Client: The target is a YolD-like family protein from Paracholeplasma, possibly a single domain of it.

Target sequence: MSKYVDRGIIKWSPFDGLAGFNDMFTELRNRLTRMDKPILLDDRLEELDLALQNASENNQQVLIEYYYDGHVRYTEGTILKIDRIHHRILMDTKQTLGIEDILNIHEIQAE

Starting nanobody: QVQLQESGGGLVQPGGSLRLSCAASGTSSRSYLLGWYRQAPGKERELVASITDVGRANYAESVEGRFTISRDNVKNTLYLQMNSLKPEDTAMYYCRDILRNSWGQGTQVTVSS

Backbone model:
């Protein structure tokens, strides 16, 4: 698994107002922090595909970084299946992720 | 090996705030990815927020905009500022060096009137 170094700009603005204002500012902040889906170059896509295959074959515990609904999200587990026909992976948690939505994969050390 | 110790949990009313801290020790190398997880009674442990060594943060949808993760690489300390707390935030909160797979002992956060 390749080491992940994120050099992108994080547009999160920590918002630490008084408790009584948090709900309104929380909703506004979520709308303002949405981002477009990152575009990965072909070389990066090939690296991810190889990493996904290796992680699946070795039943490796991984952390997957993926794009969902304007945000970058993380999920953790092992990859049960890589469905090349439908371009998806199935995690042991039963979550499915489109391969096109995957941004990075990190190996988690054994306990 | 990395050793992690959480503090800052407690009882708070809905709408209140708490700040969790996690002190890391036992290694000279900087952790690439640190995170806060929580486990409510009867539920599985879930990732709440994570932060890279250069400060890029990610949040679970359920806490986005209300919680702020931060880290101090000089003090080797991870923080979670929790605002606008709700009863559903009640859980044991754990600090984790994610890629090294090292966990703290946990600190209880209870949001109740």
């Amino acid at each position: 698994m390749s080491k992940y170094v994120d050099r992108g700009i994080i547009k999160w603005s920590p918002f630490d107002g008084l408790a009584g204002f948090n709900d309104m500012f929380t909703e506004l902040r979520n709308r303002l922090t949405r981002m477009d889906k990152p575009i990965l170059l072909d070389d990066r896509l090939e690296e991810l595909d190889l990493a996904l295959q290796n992680a699946s074959e070795n039943n490796q515990q991984v952390l997957i970084e993926y794009y969902y609904d304007g945000h970058v999200r993380y999920t953790e587990g092992t990859i049960l299946k890589i469905d090349r026909i439908h371009h998806r992976i199935l995690m042991d948690t039963k979550q499915t992720l489109g391969i096109e939505d995957i941004l990075n994969i990190h190996e988690i050390q054994a306990e | 090996q990395v050793q992690l110790q959480e503090s800052g949990g407690g009882l708070v009313q809905p709408g209140g705030s708490l700040r969790l801290s996690c002190a890391a020790s036992g290694t000279s190398s900087r952790s690439y990815l640190l995170g806060w997880y929580r486990q409510a009674p009867g539920k599985e442990r879930e990732l709440v927020a994570s932060i890279t060594d250069v400060g890029r943060a990610n949040y679970a949808e359920s806490v986005e905009g209300r919680f702020t993760i931060s880290r101090d690489n000089v003090k080797n300390t991870l923080y979670l500022q929790m605002n606008s707390l709700k009863p559903e935030d009640t859980a044991m909160y754990y600090c984790r060096d994610i890629l090294r797979n090292s966990w703290g002992q946990g600190t209880q956060v209870t949001v109740s009137s």

Where is the site?

Consultant: It lies mainly on the target's strands, where Tyr74, His106 and Ile108 offer packing surfaces and Glu65, Arg73 and Glu76 offer charges. Numbering is sequential along each chain, with no antibody scheme. Every structure and binding effect here is computed rather than measured.

Client: The first trial gives the nanobody alanine in place of Ser31 and aspartate in place of Tyr32. What happens?

Consultant: Predicted binding is improved, making this the incumbent, the design that further mutations build on. In CDR1, position 31 has no lasting contact either way, while 32 stops packing against target His106. The pose shifts, but the contacts don't explain the gain.

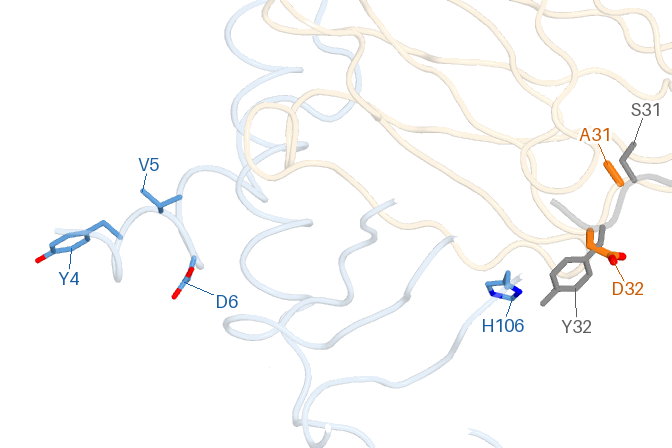
Aspartate in place of Tyr32 and alanine in place of Ser31, old side chains gray and new orange, with target Tyr4, Val5, Asp6 and His106 blue. In every panel, a dashed line is a polar contact in that particular model; only those that persist from model to model count as bonds in the text.

Client: And in CDR3, valine in place of Ile98 with tryptophan in place of Asn101?

Consultant: Predicted binding is sharply reduced, with no reliable pose. Ile98 only grazes the target, whereas Asn101 rests on target Ile108 and hydrogen-bonds to the Gln109 backbone. Tryptophan may be unable to reproduce that fit.

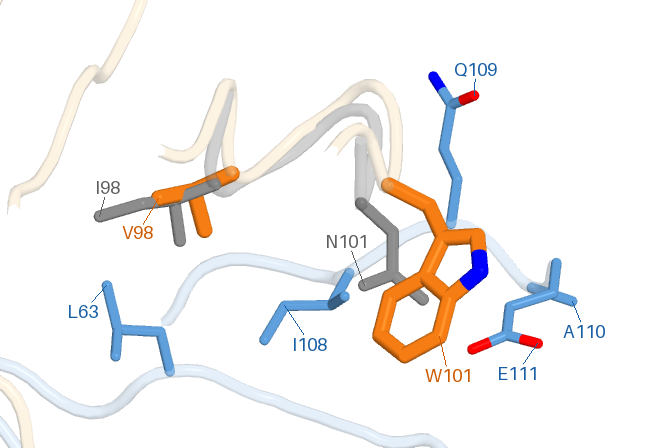
Tryptophan in place of Asn101 and valine in place of Ile98, overlaid on the earlier pose, with target Leu63, Ile108 and Gln109.

Client: Isoleucine in place of Leu99 and serine in place of Asn101?

Consultant: The modelled interface deteriorates greatly. Ile99 keeps leucine's packing against target His106 and backbone bond to Gln109, but Ser101 scarcely reaches its neighbours, perhaps being too short. As the pose shifts, Ile98 settles against target Leu63, while Ser50 leaves target Tyr74 and Arg56 loses its salt bridge to target Glu65.

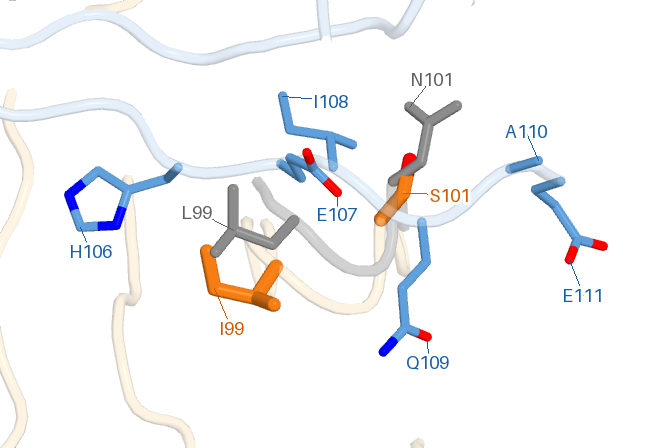
Isoleucine in place of Leu99 and serine in place of Asn101, with target His106, Ile108 and Gln109.

Client: What about serine in place of Thr52, asparagine in place of Arg56 and isoleucine in place of Leu99?

Consultant: That is expected to be a weaker binder. Ile99 preserves its contacts, and position 52 has no steady ones. Neutral Asn56 in CDR2 gives up the bridge to target Glu65, a plausible cost, though the pose also moves and Ser50 leaves target Tyr74.

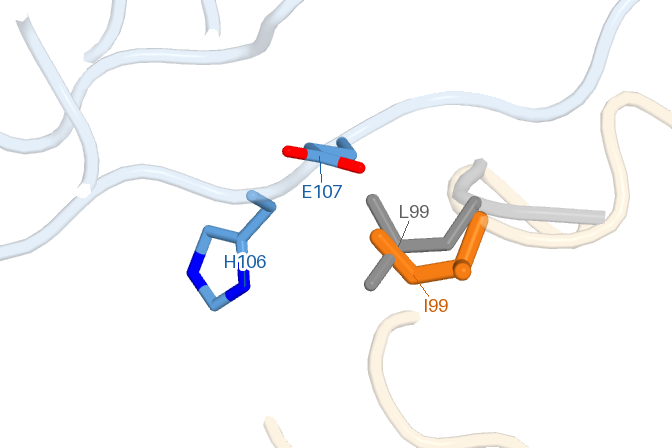
Isoleucine in place of Leu99, the old binder overlaid on the new pose, with target His106 and Glu107.

Client: Histidine in place of Asn58 and glutamine in place of Asn101?

Consultant: Expected affinity falls steeply, and no dependable pose emerges. The incumbent's Asn58, in CDR2, lies against target Val72 and Tyr74 and hydrogen-bonds to the Val72 backbone. Both asparagines therefore bond to target backbone, and larger replacements may misplace those bonds.

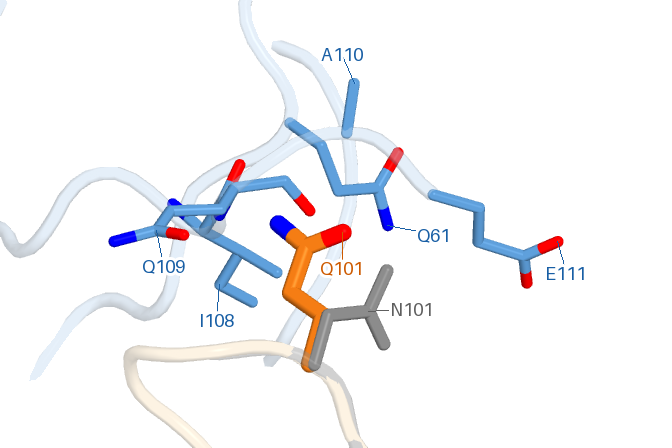
Glutamine in place of Asn101, overlaid on the earlier pose, with target Gln61, Ile108 and Gln109.

Client: Aspartate in place of Asn58 and methionine in place of Leu99?

Consultant: Predicted binding is greatly reduced, and the placement is uncertain. Aspartate lacks asparagine's side-chain hydrogen-bond donor, and flexible methionine may sit differently on target His106. This trial cannot separate their effects.

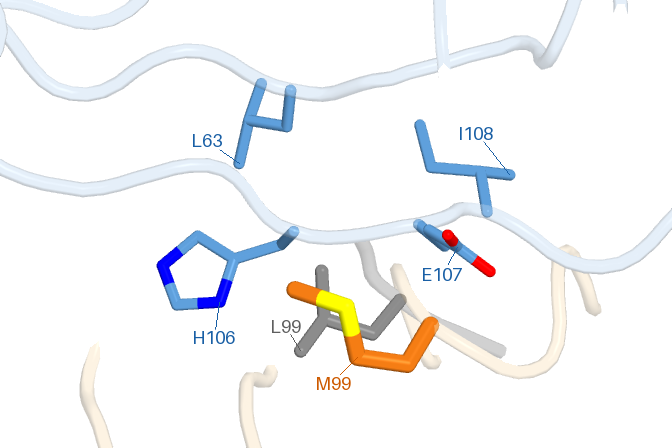
Methionine in place of Leu99, with target Leu63, His106 and Ile108.

Client: Leucine in place of Tyr59 and histidine in place of Asn101?

Consultant: A much weaker binder is expected, without a trustworthy pose. Tyr59 in CDR2 bonds to target Arg73 through its backbone, which leucine also has, so losing the Asn101 amide seems the likelier cause.

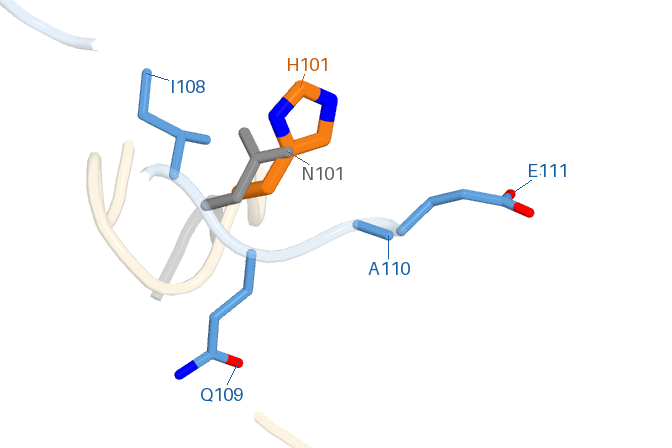
Histidine in place of Asn101, with target Ile108 through Glu111.

Client: What about tyrosine in place of Asp32, methionine in place of Leu33 and aspartate in place of Asn58?

Consultant: The modelled interface improves, and all three mutations join the incumbent. Where Asp32 makes no steady contact, the restored Tyr32 packs against target Leu63 and His106 and hydrogen-bonds to Glu65 and His106. Met33 keeps leucine's contact with target Tyr74 and adds Leu63. Asp58 trades target Val72 and Tyr74 for a salt bridge to Arg73.

In the shifted pose, Thr52 meets target Tyr74 as Leu47 and Ser50 leave it, and Arg56 moves from target Glu65 to Val72 and Tyr74. Hydrophobic cover and charge pairing probably help, but no single mutation can take the credit.

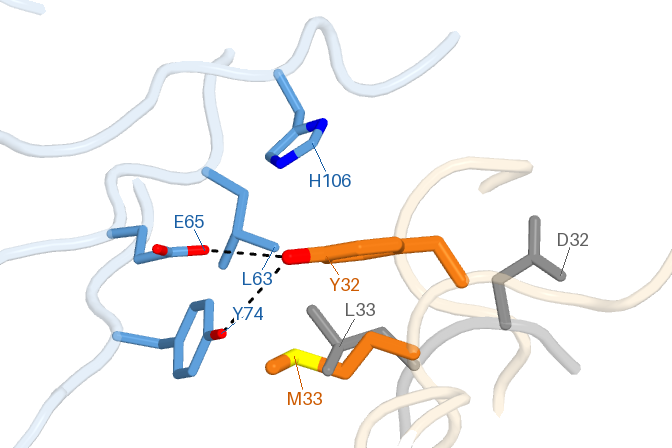
Tyrosine in place of Asp32 and methionine in place of Leu33, with target Leu63, Glu65, Tyr74 and His106.

Client: Glycine in place of Arg56, and tyrosine in place of both Ile98 and Asn101?

Consultant: These are expected to reduce affinity severely, and no convincing pose results. Glycine has nothing to replace arginine's packing and hydrogen bond at target Tyr74, while two new rings may crowd target Ile108.

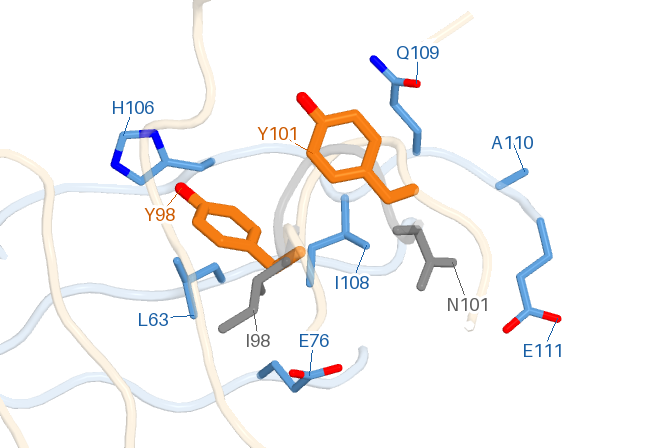
Tyrosine in place of Ile98 and Asn101, overlaid on the earlier pose, with target Leu63, Glu76, Ile108 and Gln109.

Client: Methionine in place of Tyr32 and tyrosine in place of Arg100?

Consultant: The modelled interface deteriorates markedly. Tyr100 in CDR3 lies against target Gln109, which arginine only brushes. Met32 still touches target His106 but loses Leu63 and both hydrogen bonds, suggesting that tyrosine's ring and hydroxyl matter in this pose.

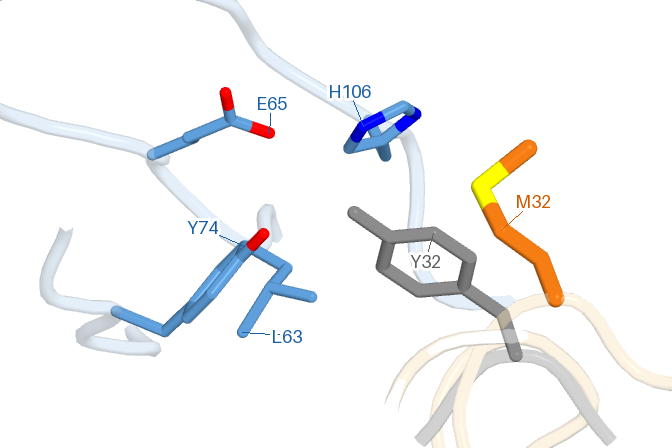
Methionine in place of Tyr32, with target Leu63, Glu65, Tyr74 and His106.

Client: Phenylalanine in place of Tyr32 and lysine in place of Asp58?

Consultant: Predicted binding drops far below the incumbent's, leaving the pose in doubt. Phenylalanine lacks the hydroxyl for bonding to target Glu65, and lysine puts a positive charge where aspartate pairs with target Arg73. Either could be responsible.

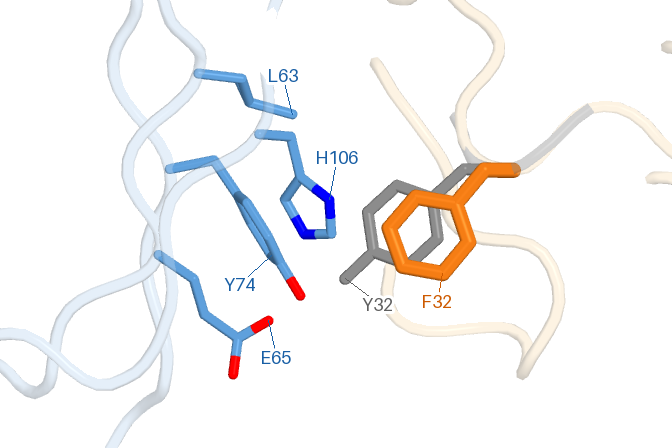
Phenylalanine in place of Tyr32, overlaid on the earlier pose, with target Leu63, Glu65, Tyr74 and His106.

Client: Phenylalanine in place of Thr52 and leucine in place of Arg96?

Consultant: This is expected to be a far weaker binder, and it cannot be placed reliably. Leucine cannot form the CDR3 salt bridge to target Glu76, and phenylalanine may be too bulky where threonine meets target Tyr74.

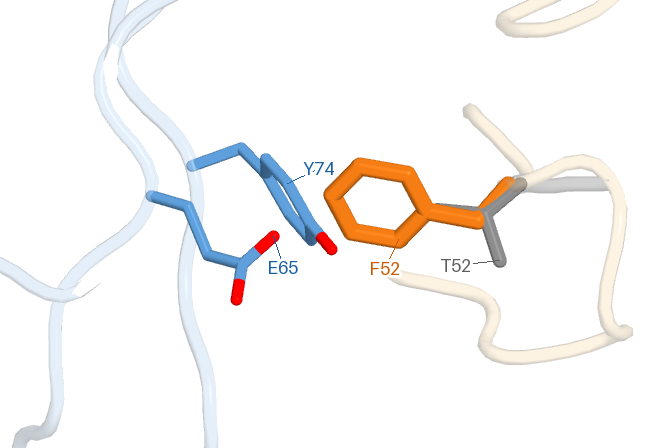
Phenylalanine in place of Thr52, overlaid on the earlier pose, with target Glu65 and Tyr74.

Client: Leucine in place of Tyr59 and valine in place of Ile98?

Consultant: Together they are expected to enhance affinity, and both enter the incumbent. Position 59 has no steady contact before or after. Val98 skims target Glu76 and Ile108 as isoleucine does, plus Leu63, so the contacts explain little. Both mutations appear earlier beside Asn101 replacements, which hints that position 101 drives those losses, although the background differs.

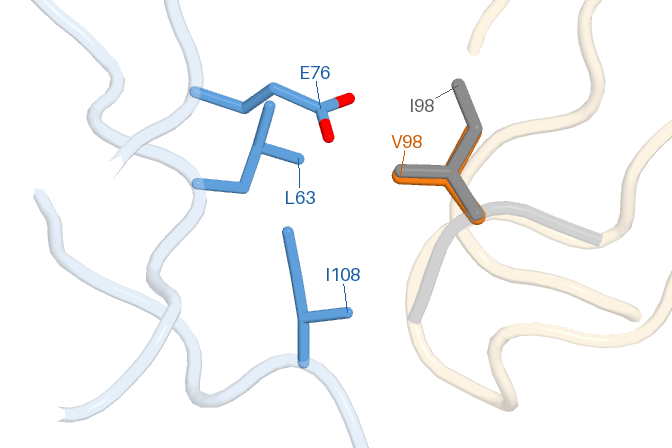
Valine in place of Ile98, with target Leu63, Glu76 and Ile108.

Client: Valine in place of Tyr32, and lysine in place of both Arg56 and Asn101?

Consultant: Predicted binding is heavily reduced, with no credible pose. The original residues hydrogen-bond to target Glu65, Tyr74 and Gln109 respectively. Valine cannot make such a side-chain bond, and the lysines may have unsuitable geometry.

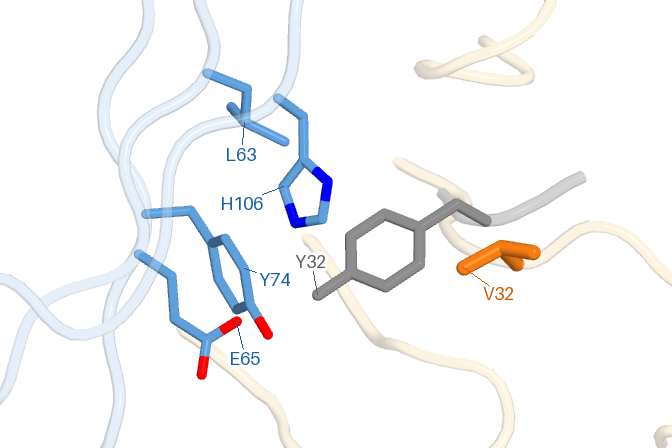
Valine in place of Tyr32, with target Leu63, Glu65, Tyr74 and His106.

Client: Tyrosine in place of Thr52, threonine in place of Arg56 and valine in place of Arg96?

Consultant: The modelled interface deteriorates badly, and the pose is unresolved. Again a large ring at 52 accompanies removal of the charge that pairs with target Glu76. Thr56 may also be too short to cover target Val72 and Tyr74.

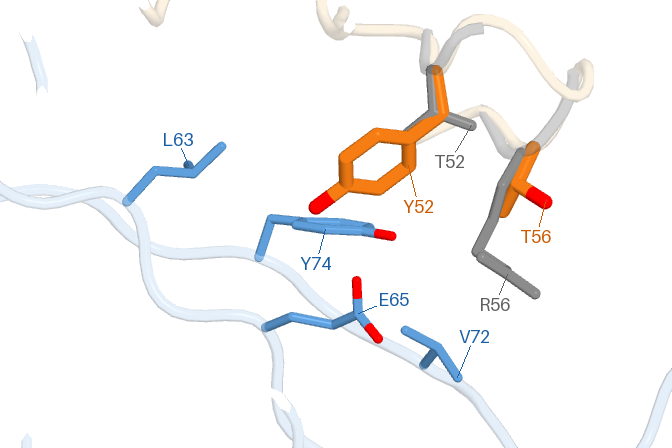
Threonine in place of Arg56 and tyrosine in place of Thr52, overlaid on the earlier pose, with target Glu65, Val72 and Tyr74.

Client: Tyrosine in place of Arg56, and lysine in place of both Leu99 and Arg100?

Consultant: Predicted binding is reduced, and the pose shifts. Tyr56 retains the packing but loses the hydrogen bond to target Tyr74. Lys99 holds target His106 and Gln109 but drops Leu63, while position 100 stays marginal. Those two lost contacts may explain the decline.

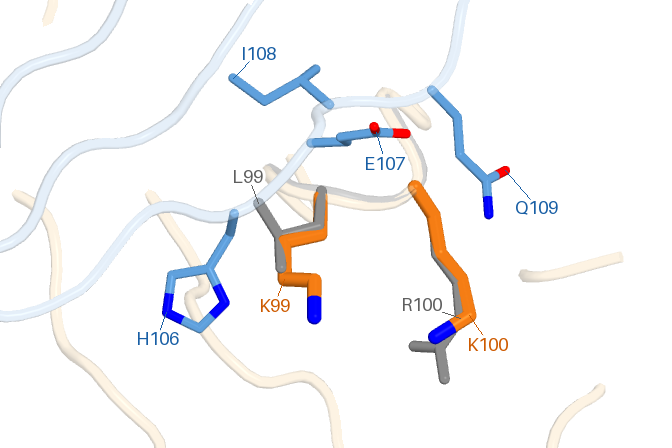
Lysine in place of Leu99 and Arg100, the old binder overlaid on the new pose, with target His106 through Gln109.

Client: Which design comes out best?

Consultant: The incumbent from the thirteenth trial, which is expected to be a far stronger binder than the start. It carries the new Ala31, Met33, Asp58, Leu59 and Val98, with Tyr32 restored.

Final sequence: QVQLQESGGGLVQPGGSLRLSCAASGTSSRAYMLGWYRQAPGKERELVASITDVGRADLAESVEGRFTISRDNVKNTLYLQMNSLKPEDTAMYYCRDVLRNSWGQGTQVTVSS

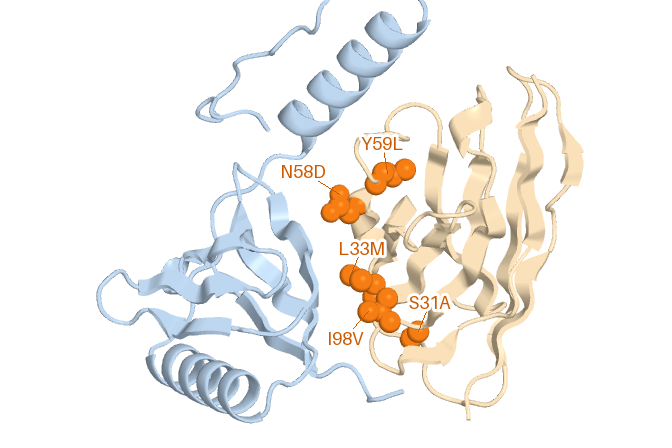
The whole final complex, target pale blue and binder pale orange, with side chains that differ from the start as orange spheres.

Client: What does this target want from a binder?

Consultant: The predictions favor packing over target Leu63, Tyr74 and His106, surrounded by matched polar groups. In CDR1, that means tyrosine at 32, also bonding to target Glu65, and hydrophobic methionine at 33. In CDR2, they favor compact threonine at 52, arginine at 56 bonding to target Tyr74, and, alongside that CDR1, aspartate at 58 facing target Arg73. In CDR3, they favor arginine at 96 for target Glu76, leucine at 99 for packing and a backbone bond to target Gln109, and asparagine's short amide at 101.

They disfavor designs that replace Asn101, Arg56 or Arg96, put a large ring at 52, or put a positive charge at 58. Because every trial combines mutations, each of these single-position preferences remains an inference.